The binder, an antibody Fv, covered a stretch of strands on a toxin from Actinomycetes, along with neighbouring loops and the edge of a helix. This surface mixed exposed hydrophobic side chains with accessible backbone and several arginines.

Target sequence: MEVKDSALKHGVRPEDIRHALVNVIIVHFFDDYRMVVGPARDGSLLEVAVNRSSEVIHAMPVRPKFLRRK

Starting design: VH: EVQLVESGGALVQPGRSLRLSCAASGFTFSNYNMHWVRQAPGKGLEWVSGIDGSGSNTGYADSVKGRFTISRDNAKNSLYLQVNSLRAEDTALYYCVKGTHGLGSINLGLIISGYWGQGTLVTVSS VL: DIVMTQFPLSLPVTPGEPASISCRSSQSLDESDDKDNLDWYLQKPGQSPQLLIYLVFIRASGVPDRFSGSGSGTDFTLKISRVEAEDVGVYYCMQSSGGVTFGQGTRLEIK

Predicted starting complex, target first:
Amino acid sequence: MEVKDSALKHGVRPEDIRHALVNVIIVHFFDDYRMVVGPARDGSLLEVAVNRSSEVIHAMPVRPKFLRRK
Amino acid sequence: EVQLVESGGALVQPGRSLRLSCAASGFTFSNYNMHWVRQAPGKGLEWVSGIDGSGSNTGYADSVKGRFTISRDNAKNSLYLQVNSLRAEDTALYYCVKGTHGLGSINLGLIISGYWGQGTLVTVSS
Amino acid sequence: DIVMTQFPLSLPVTPGEPASISCRSSQSLDESDDKDNLDWYLQKPGQSPQLLIYLVFIRASGVPDRFSGSGSGTDFTLKISRVEAEDVGVYYCMQSSGGVTFGQGTRLEIK
């Protein structure tokens, strides 16, 4: 798993990013990336963006707009 | 660490029944969709059935509808597959597979998982 | 059901060379609620399947970056930039955009 520096700026640890990506709940599809919603190790929900090169470019506590399914 | 241990596979004659079990540990079992995937000897993978975290929503491959029943016991962290009216083509290694979080229950087929059991072998032969 | 067709079915490769495996769906995966839910699994001899790539291009934990996935709609590709001896096994694509179906598998072998 490659995590870009931009994905770490909100204080989400790489292990929690990995946990969210292994335990996917919701996926939002964009042309250049996927926004994955999944839990951190403590169960709190994260939003994680992954680009087409499989790089994590963004991670933070989930915003309400990403809890809705399509 | 996540562990999935299947059991209940046996050698049986056509038309007989078996109950397959999967003991789960290392995660909050009731939060996750669970699946059965099978592999006939020397052949590819085939999804068989899935169930949501609550046990209320289930799905089946067309090849097993009406004959197989998936269930779970969240108090025992266990997944089950009742396999009835077995046919020669049901001969396979049956894998227990951890699915996605139960909030995605509408899509029971969604499998994004690195966690597969070792499988339990069902052989249906005259 | 959405049928997944893999090409080639057998892929002999010299170590150090690239490999490419194609997977084609009978219906576009972009037209369902679960767009492009396309995964790749590797089953090494005698082992359970292991997840390599999910959602077309996301590498699973521990998967080296010489593995990459691409595609959309009906056409998807797994690439290995440099094949190693440990990469031997059967590769399966799987869609879960409409039901759940696997490709028939591609056996990768060292020649």

Every structure and binding effect described here was computed, not measured. Binder residues carry H: for the heavy chain or L: for the light chain, and target residues have no prefix. Numbering runs sequentially along each chain. Each mutant was built on the best design so far and compared with it.

The first mutant changed V to F at position L:56, in CDR-L2, where the valine only grazed R34. Predicted affinity rose, and the replacement was kept. The new ring packed on F29, probably reaching a hydrophobic surface that valine was too short to cover. L:K35 left F29, while L:E31 settled against it and formed salt bridges with R34 and R52, which may also have helped.

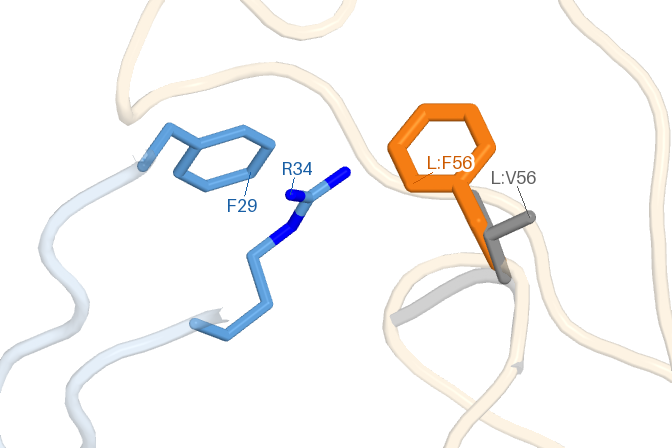
V to F at position L:56 near target F29 and R34, with the old side chain gray, the new one orange and target residues blue. Throughout, dashed lines are the polar contacts of just the one model drawn; the description keeps to bonds found in a majority of the models.

Next door, F to W at position L:57 enlarged a ring that lay against R34, N51 and R52. The calculation strongly disfavored this mutant. Tryptophan kept those partners and added Y33 and V50, and H:Y115 met V22, but L:E31 came off F29. The contacts alone did not explain so large a loss, though the bigger ring may have fitted awkwardly.

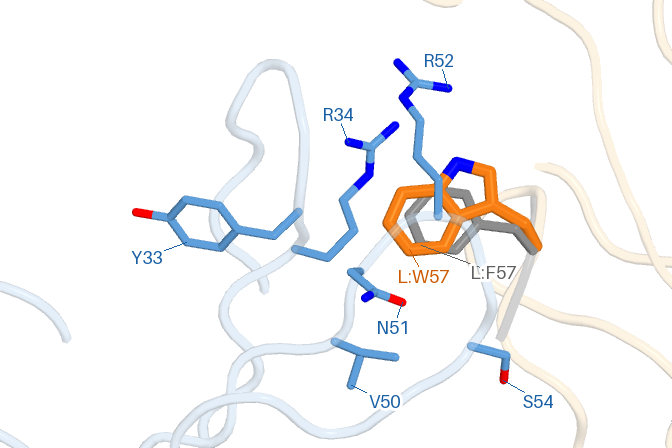
F to W at position L:57, with target Y33, R34, V50, N51 and R52.

L to R at position L:55, also in CDR-L2, replaced a leucine resting on V27 and F29. The mutant was far inferior by the score. No reliable binding pose emerged, plausibly because a long, charged side chain suited this hydrophobic patch poorly.

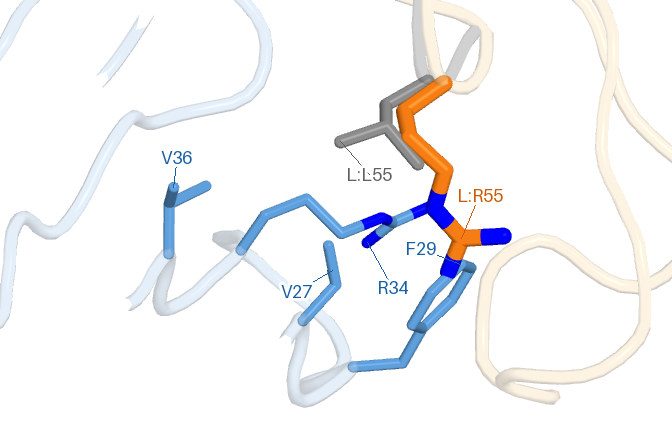
L to R at position L:55, overlaid on the earlier pose near target V27 and F29.

F to D at position L:57 exchanged the ring contacting R34, N51 and R52 for a small acid. Predicted affinity fell steeply. The complex could not be modelled with confidence, suggesting that a charge complementary to the arginines was no substitute for the ring's packing.

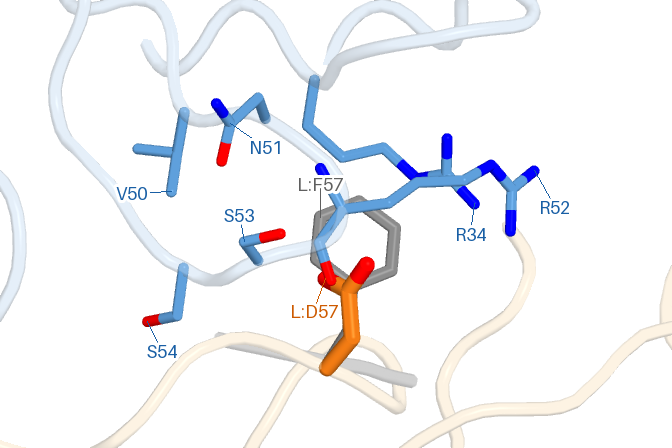
F to D at position L:57, superimposed on the earlier pose beside target R34, N51 and R52.

Two replacements then came together: D to T at position L:34, in CDR-L1, and S to R at position L:61, in CDR-L2. The aspartate had touched K70, and the serine R18. The pair was predicted to be deleterious. Threonine only brushed V27, R69 and K70, arginine still packed on R18, and L:E31 lost its F29 contact and both salt bridges. Removing an acid and adding a base near positive target residues may have been costly, but neither change was tested alone.

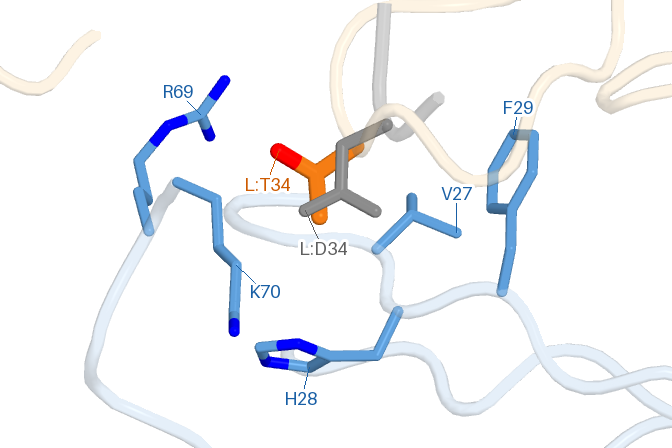
D to T at position L:34, with target V27, R69 and K70.

With F to R at position L:57, a positive side chain took the place of the ring lying on R34, N51 and R52. This was heavily disfavored by the calculation. The pose became uncertain, perhaps through both lost packing and repulsion from the two target arginines.

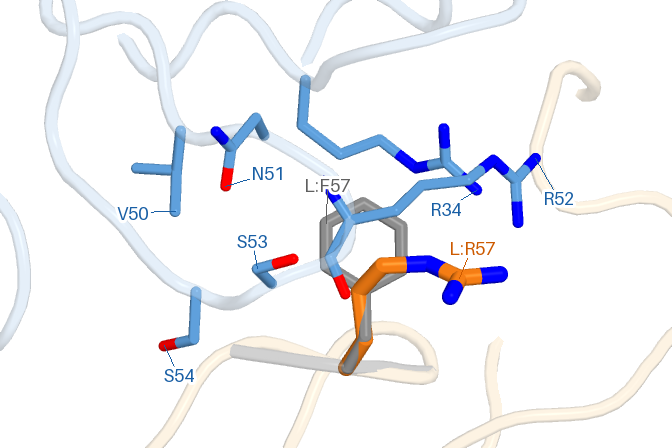
F to R at position L:57, placed on the earlier pose near target R34, N51 and R52.

L to F at position L:55 offered V27 and F29 an aromatic partner instead of leucine. Predicted affinity dropped sharply. The mutant had no dependable pose, so hydrophobicity alone was apparently insufficient, and leucine's size and shape probably mattered too.

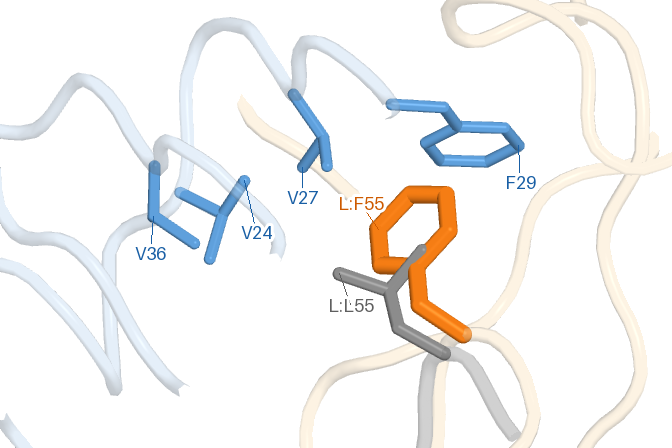
L to F at position L:55, with target V24, V27, F29 and V36.

R to G at position L:59 removed a CDR-L2 side chain that packed on S54 and hydrogen-bonded to the backbone of S53. The result was inferior by the score. Glycine preserved the bond from its own backbone to S54, but the other two interactions vanished, as did the contact of L:S61 with R18. These losses seemingly outweighed relief from the like-charge approach of L:D65 to E2.

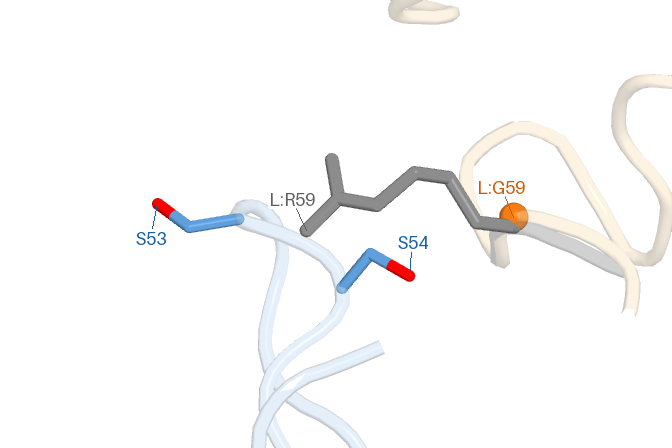
R to G at position L:59, beside target S53 and S54.

In CDR-H3, T to Q at position H:100 lengthened a residue that scarcely reached V24. The calculation favored this mutant, which became the best design so far. Glutamine hydrogen-bonded to the backbone of I25, its longer reach likely bringing a polar group within range. Elsewhere, H:K98 bonded to N23, H:Y115 packed on V22, and L:D33 met H28.

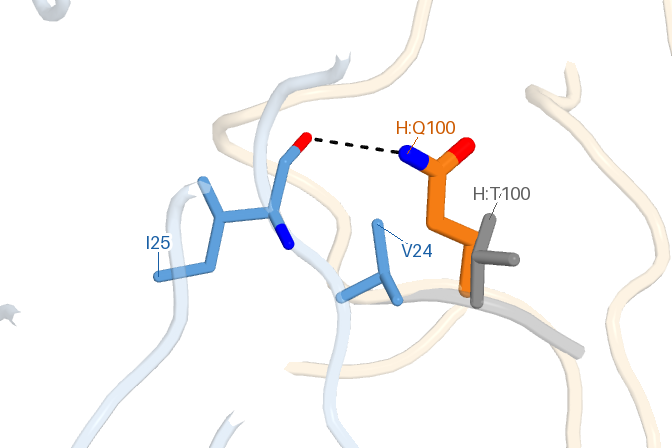
T to Q at position H:100, near target V24 and I25.

F to W at position L:57 was tried again on this background, where phenylalanine still contacted R34, N51 and R52. It was predicted to be strongly deleterious. Tryptophan again added Y33 and V50, and L:L55 gained contact with F29. The extra contacts left the loss unexplained, but the repeated result suggested a site closely matched to phenylalanine.

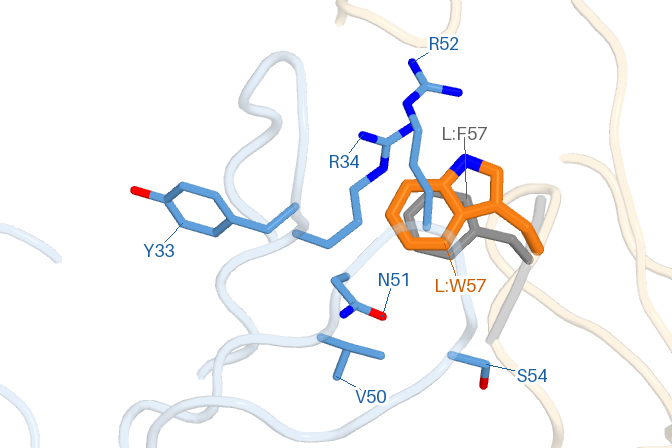
F to W at position L:57, among target Y33, R34, V50, N51, R52 and S54.

E to W at position L:31, in CDR-L1, replaced the glutamate that packed on F29 and formed salt bridges with R34 and R52. Predicted affinity fell a long way. No convincing pose was found, and the likely cause was a bulky, neutral ring that could not pair with the arginines as the acid had.

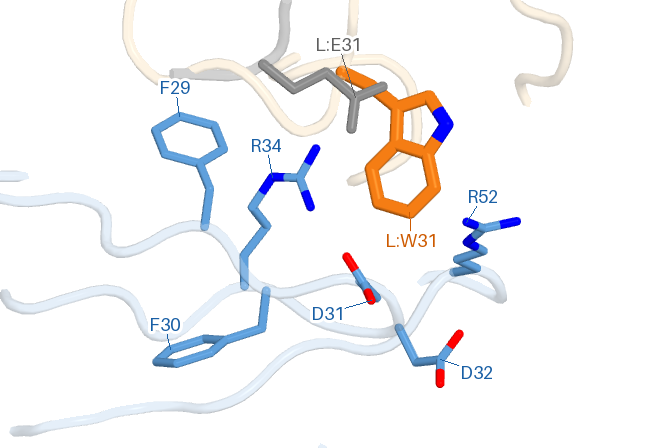
E to W at position L:31, with target F29, R34 and R52.

Y to S at position H:32 shortened a CDR-H1 residue that hydrogen-bonded to N23. By the score, this mutant was greatly inferior. Its placement on the target was unreliable, possibly because serine could not fill the space left by the ring.

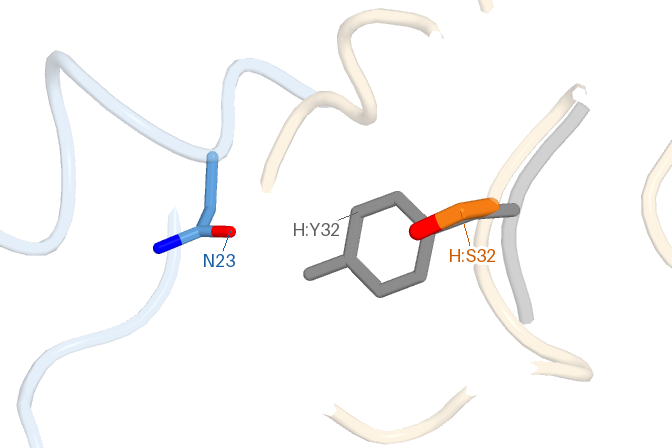
Y to S at position H:32, overlaid on the earlier pose next to target N23.

Another mutant combined H to P at position H:101, in CDR-H3, with D to N at position L:34. The histidine had packed on I25, while the aspartate by then bonded to the backbone of V27 and formed a salt bridge with R69. Together they were predicted to be beneficial, and both were carried forward. Proline packed on N23 and I25. Asparagine gave up the salt bridge but packed on I26 and bonded to the V27 backbone through both its side chain and its own backbone. H:Q100 switched from I25 to the backbones of V22 and V24, and L:D33 gained a hydrogen bond to H28, while H:K98 and H:Y115 lost their contacts with N23 and V22. A stiffer loop and better backbone pairing may have contributed, although the credit could not be divided between the replacements.

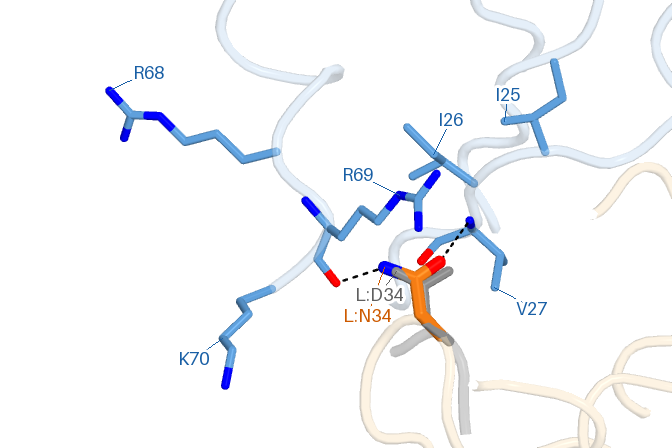
D to N at position L:34, with target I25, I26, V27 and R69.

Y to H at position H:32 put a smaller ring in place of the tyrosine bonded to N23. The change was predicted to be neutral, and tyrosine stayed. Histidine made only glancing contact with N23. Taken with the serine result, this suggested that a ring mattered more here than the hydrogen bond.

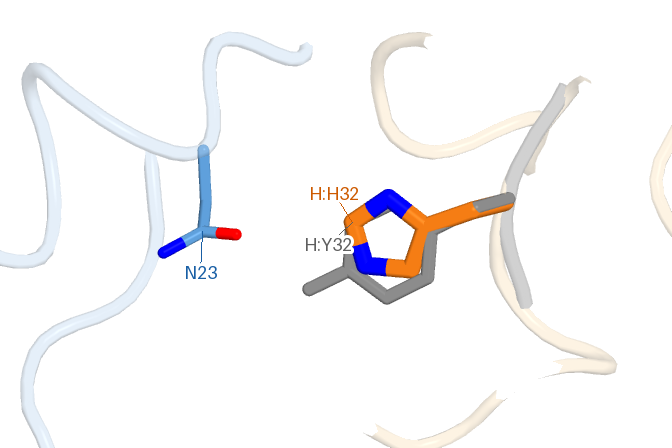
Y to H at position H:32, beside target N23.

L to E at position L:55 substituted an acid for the leucine packed on V27. The calculation disfavored it by a wide margin. As with arginine and phenylalanine, no trustworthy pose resulted, consistent with a snug hydrophobic site that accommodated neither charge nor extra bulk.

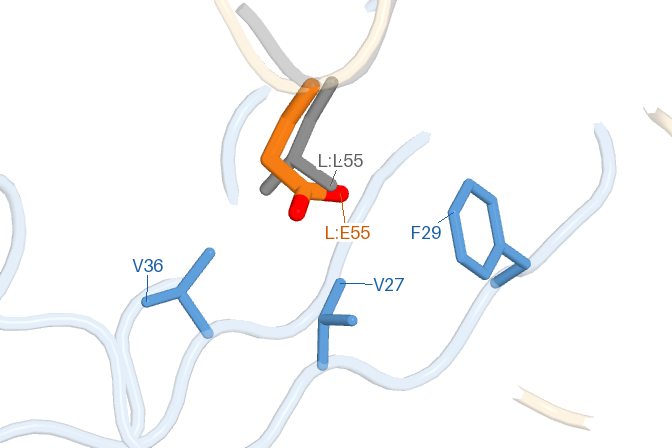
L to E at position L:55, superimposed on the earlier pose near target V27, F29 and V36.

N to S at position H:107 altered a CDR-H3 residue with no consistent target contact. Predicted affinity was essentially unchanged, and the replacement was not adopted. Serine just skimmed R69, and L:I58 lost contact with R34. Position H:107 probably contributed little to the interface.

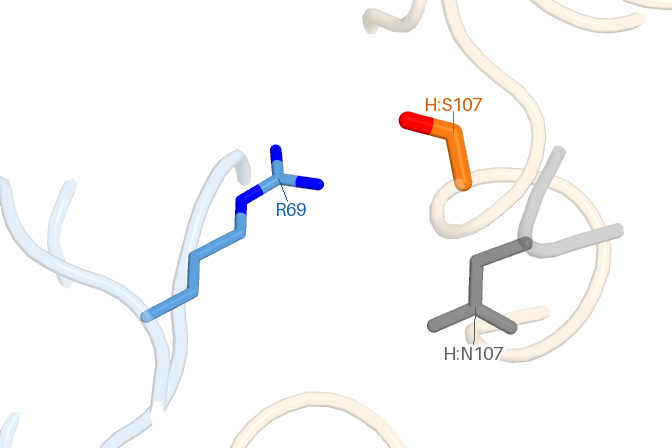
N to S at position H:107, near target R69.

The best design overall carried V to F at position L:56, T to Q at position H:100, H to P at position H:101 and D to N at position L:34. It was far superior to the start by the score, and its interface was modelled with confidence.

Final design: VH: EVQLVESGGALVQPGRSLRLSCAASGFTFSNYNMHWVRQAPGKGLEWVSGIDGSGSNTGYADSVKGRFTISRDNAKNSLYLQVNSLRAEDTALYYCVKGQPGLGSINLGLIISGYWGQGTLVTVSS VL: DIVMTQFPLSLPVTPGEPASISCRSSQSLDESDNKDNLDWYLQKPGQSPQLLIYLFFIRASGVPDRFSGSGSGTDFTLKISRVEAEDVGVYYCMQSSGGVTFGQGTRLEIK

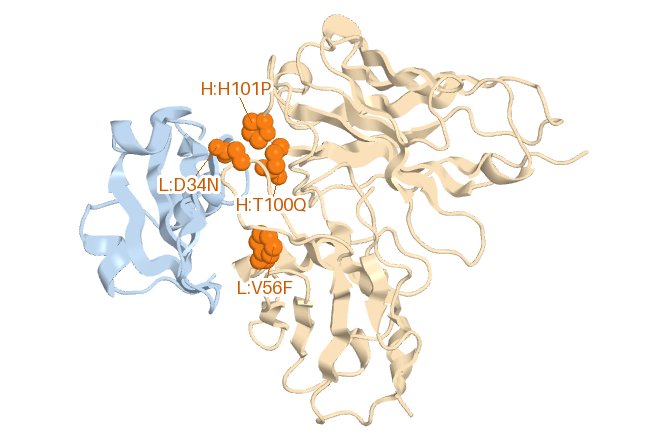
The whole final complex, with the target pale blue, the binder pale orange and side chains that differ from the start as orange spheres.

For this target, the predictions favored well-fitted hydrophobic side chains in CDR-L2: leucine at L:55 on V27, phenylalanine at L:56 on F29, and phenylalanine at L:57 against Y33, R34, N51 and R52. Around that core they favored an acid at L:31 for R34 and R52, arginine at L:59 for S53 and S54, and a ring at H:32 beside N23. Exposed target backbone from V22 to V27 was well served by amides, with glutamine at H:100 and asparagine at L:34, the latter supported only in combination with proline at H:101. The changes to avoid, by these calculations, were charges or larger rings at L:55 and L:57, a bulky neutral residue at L:31, and sharp reductions in size at H:32 or L:59.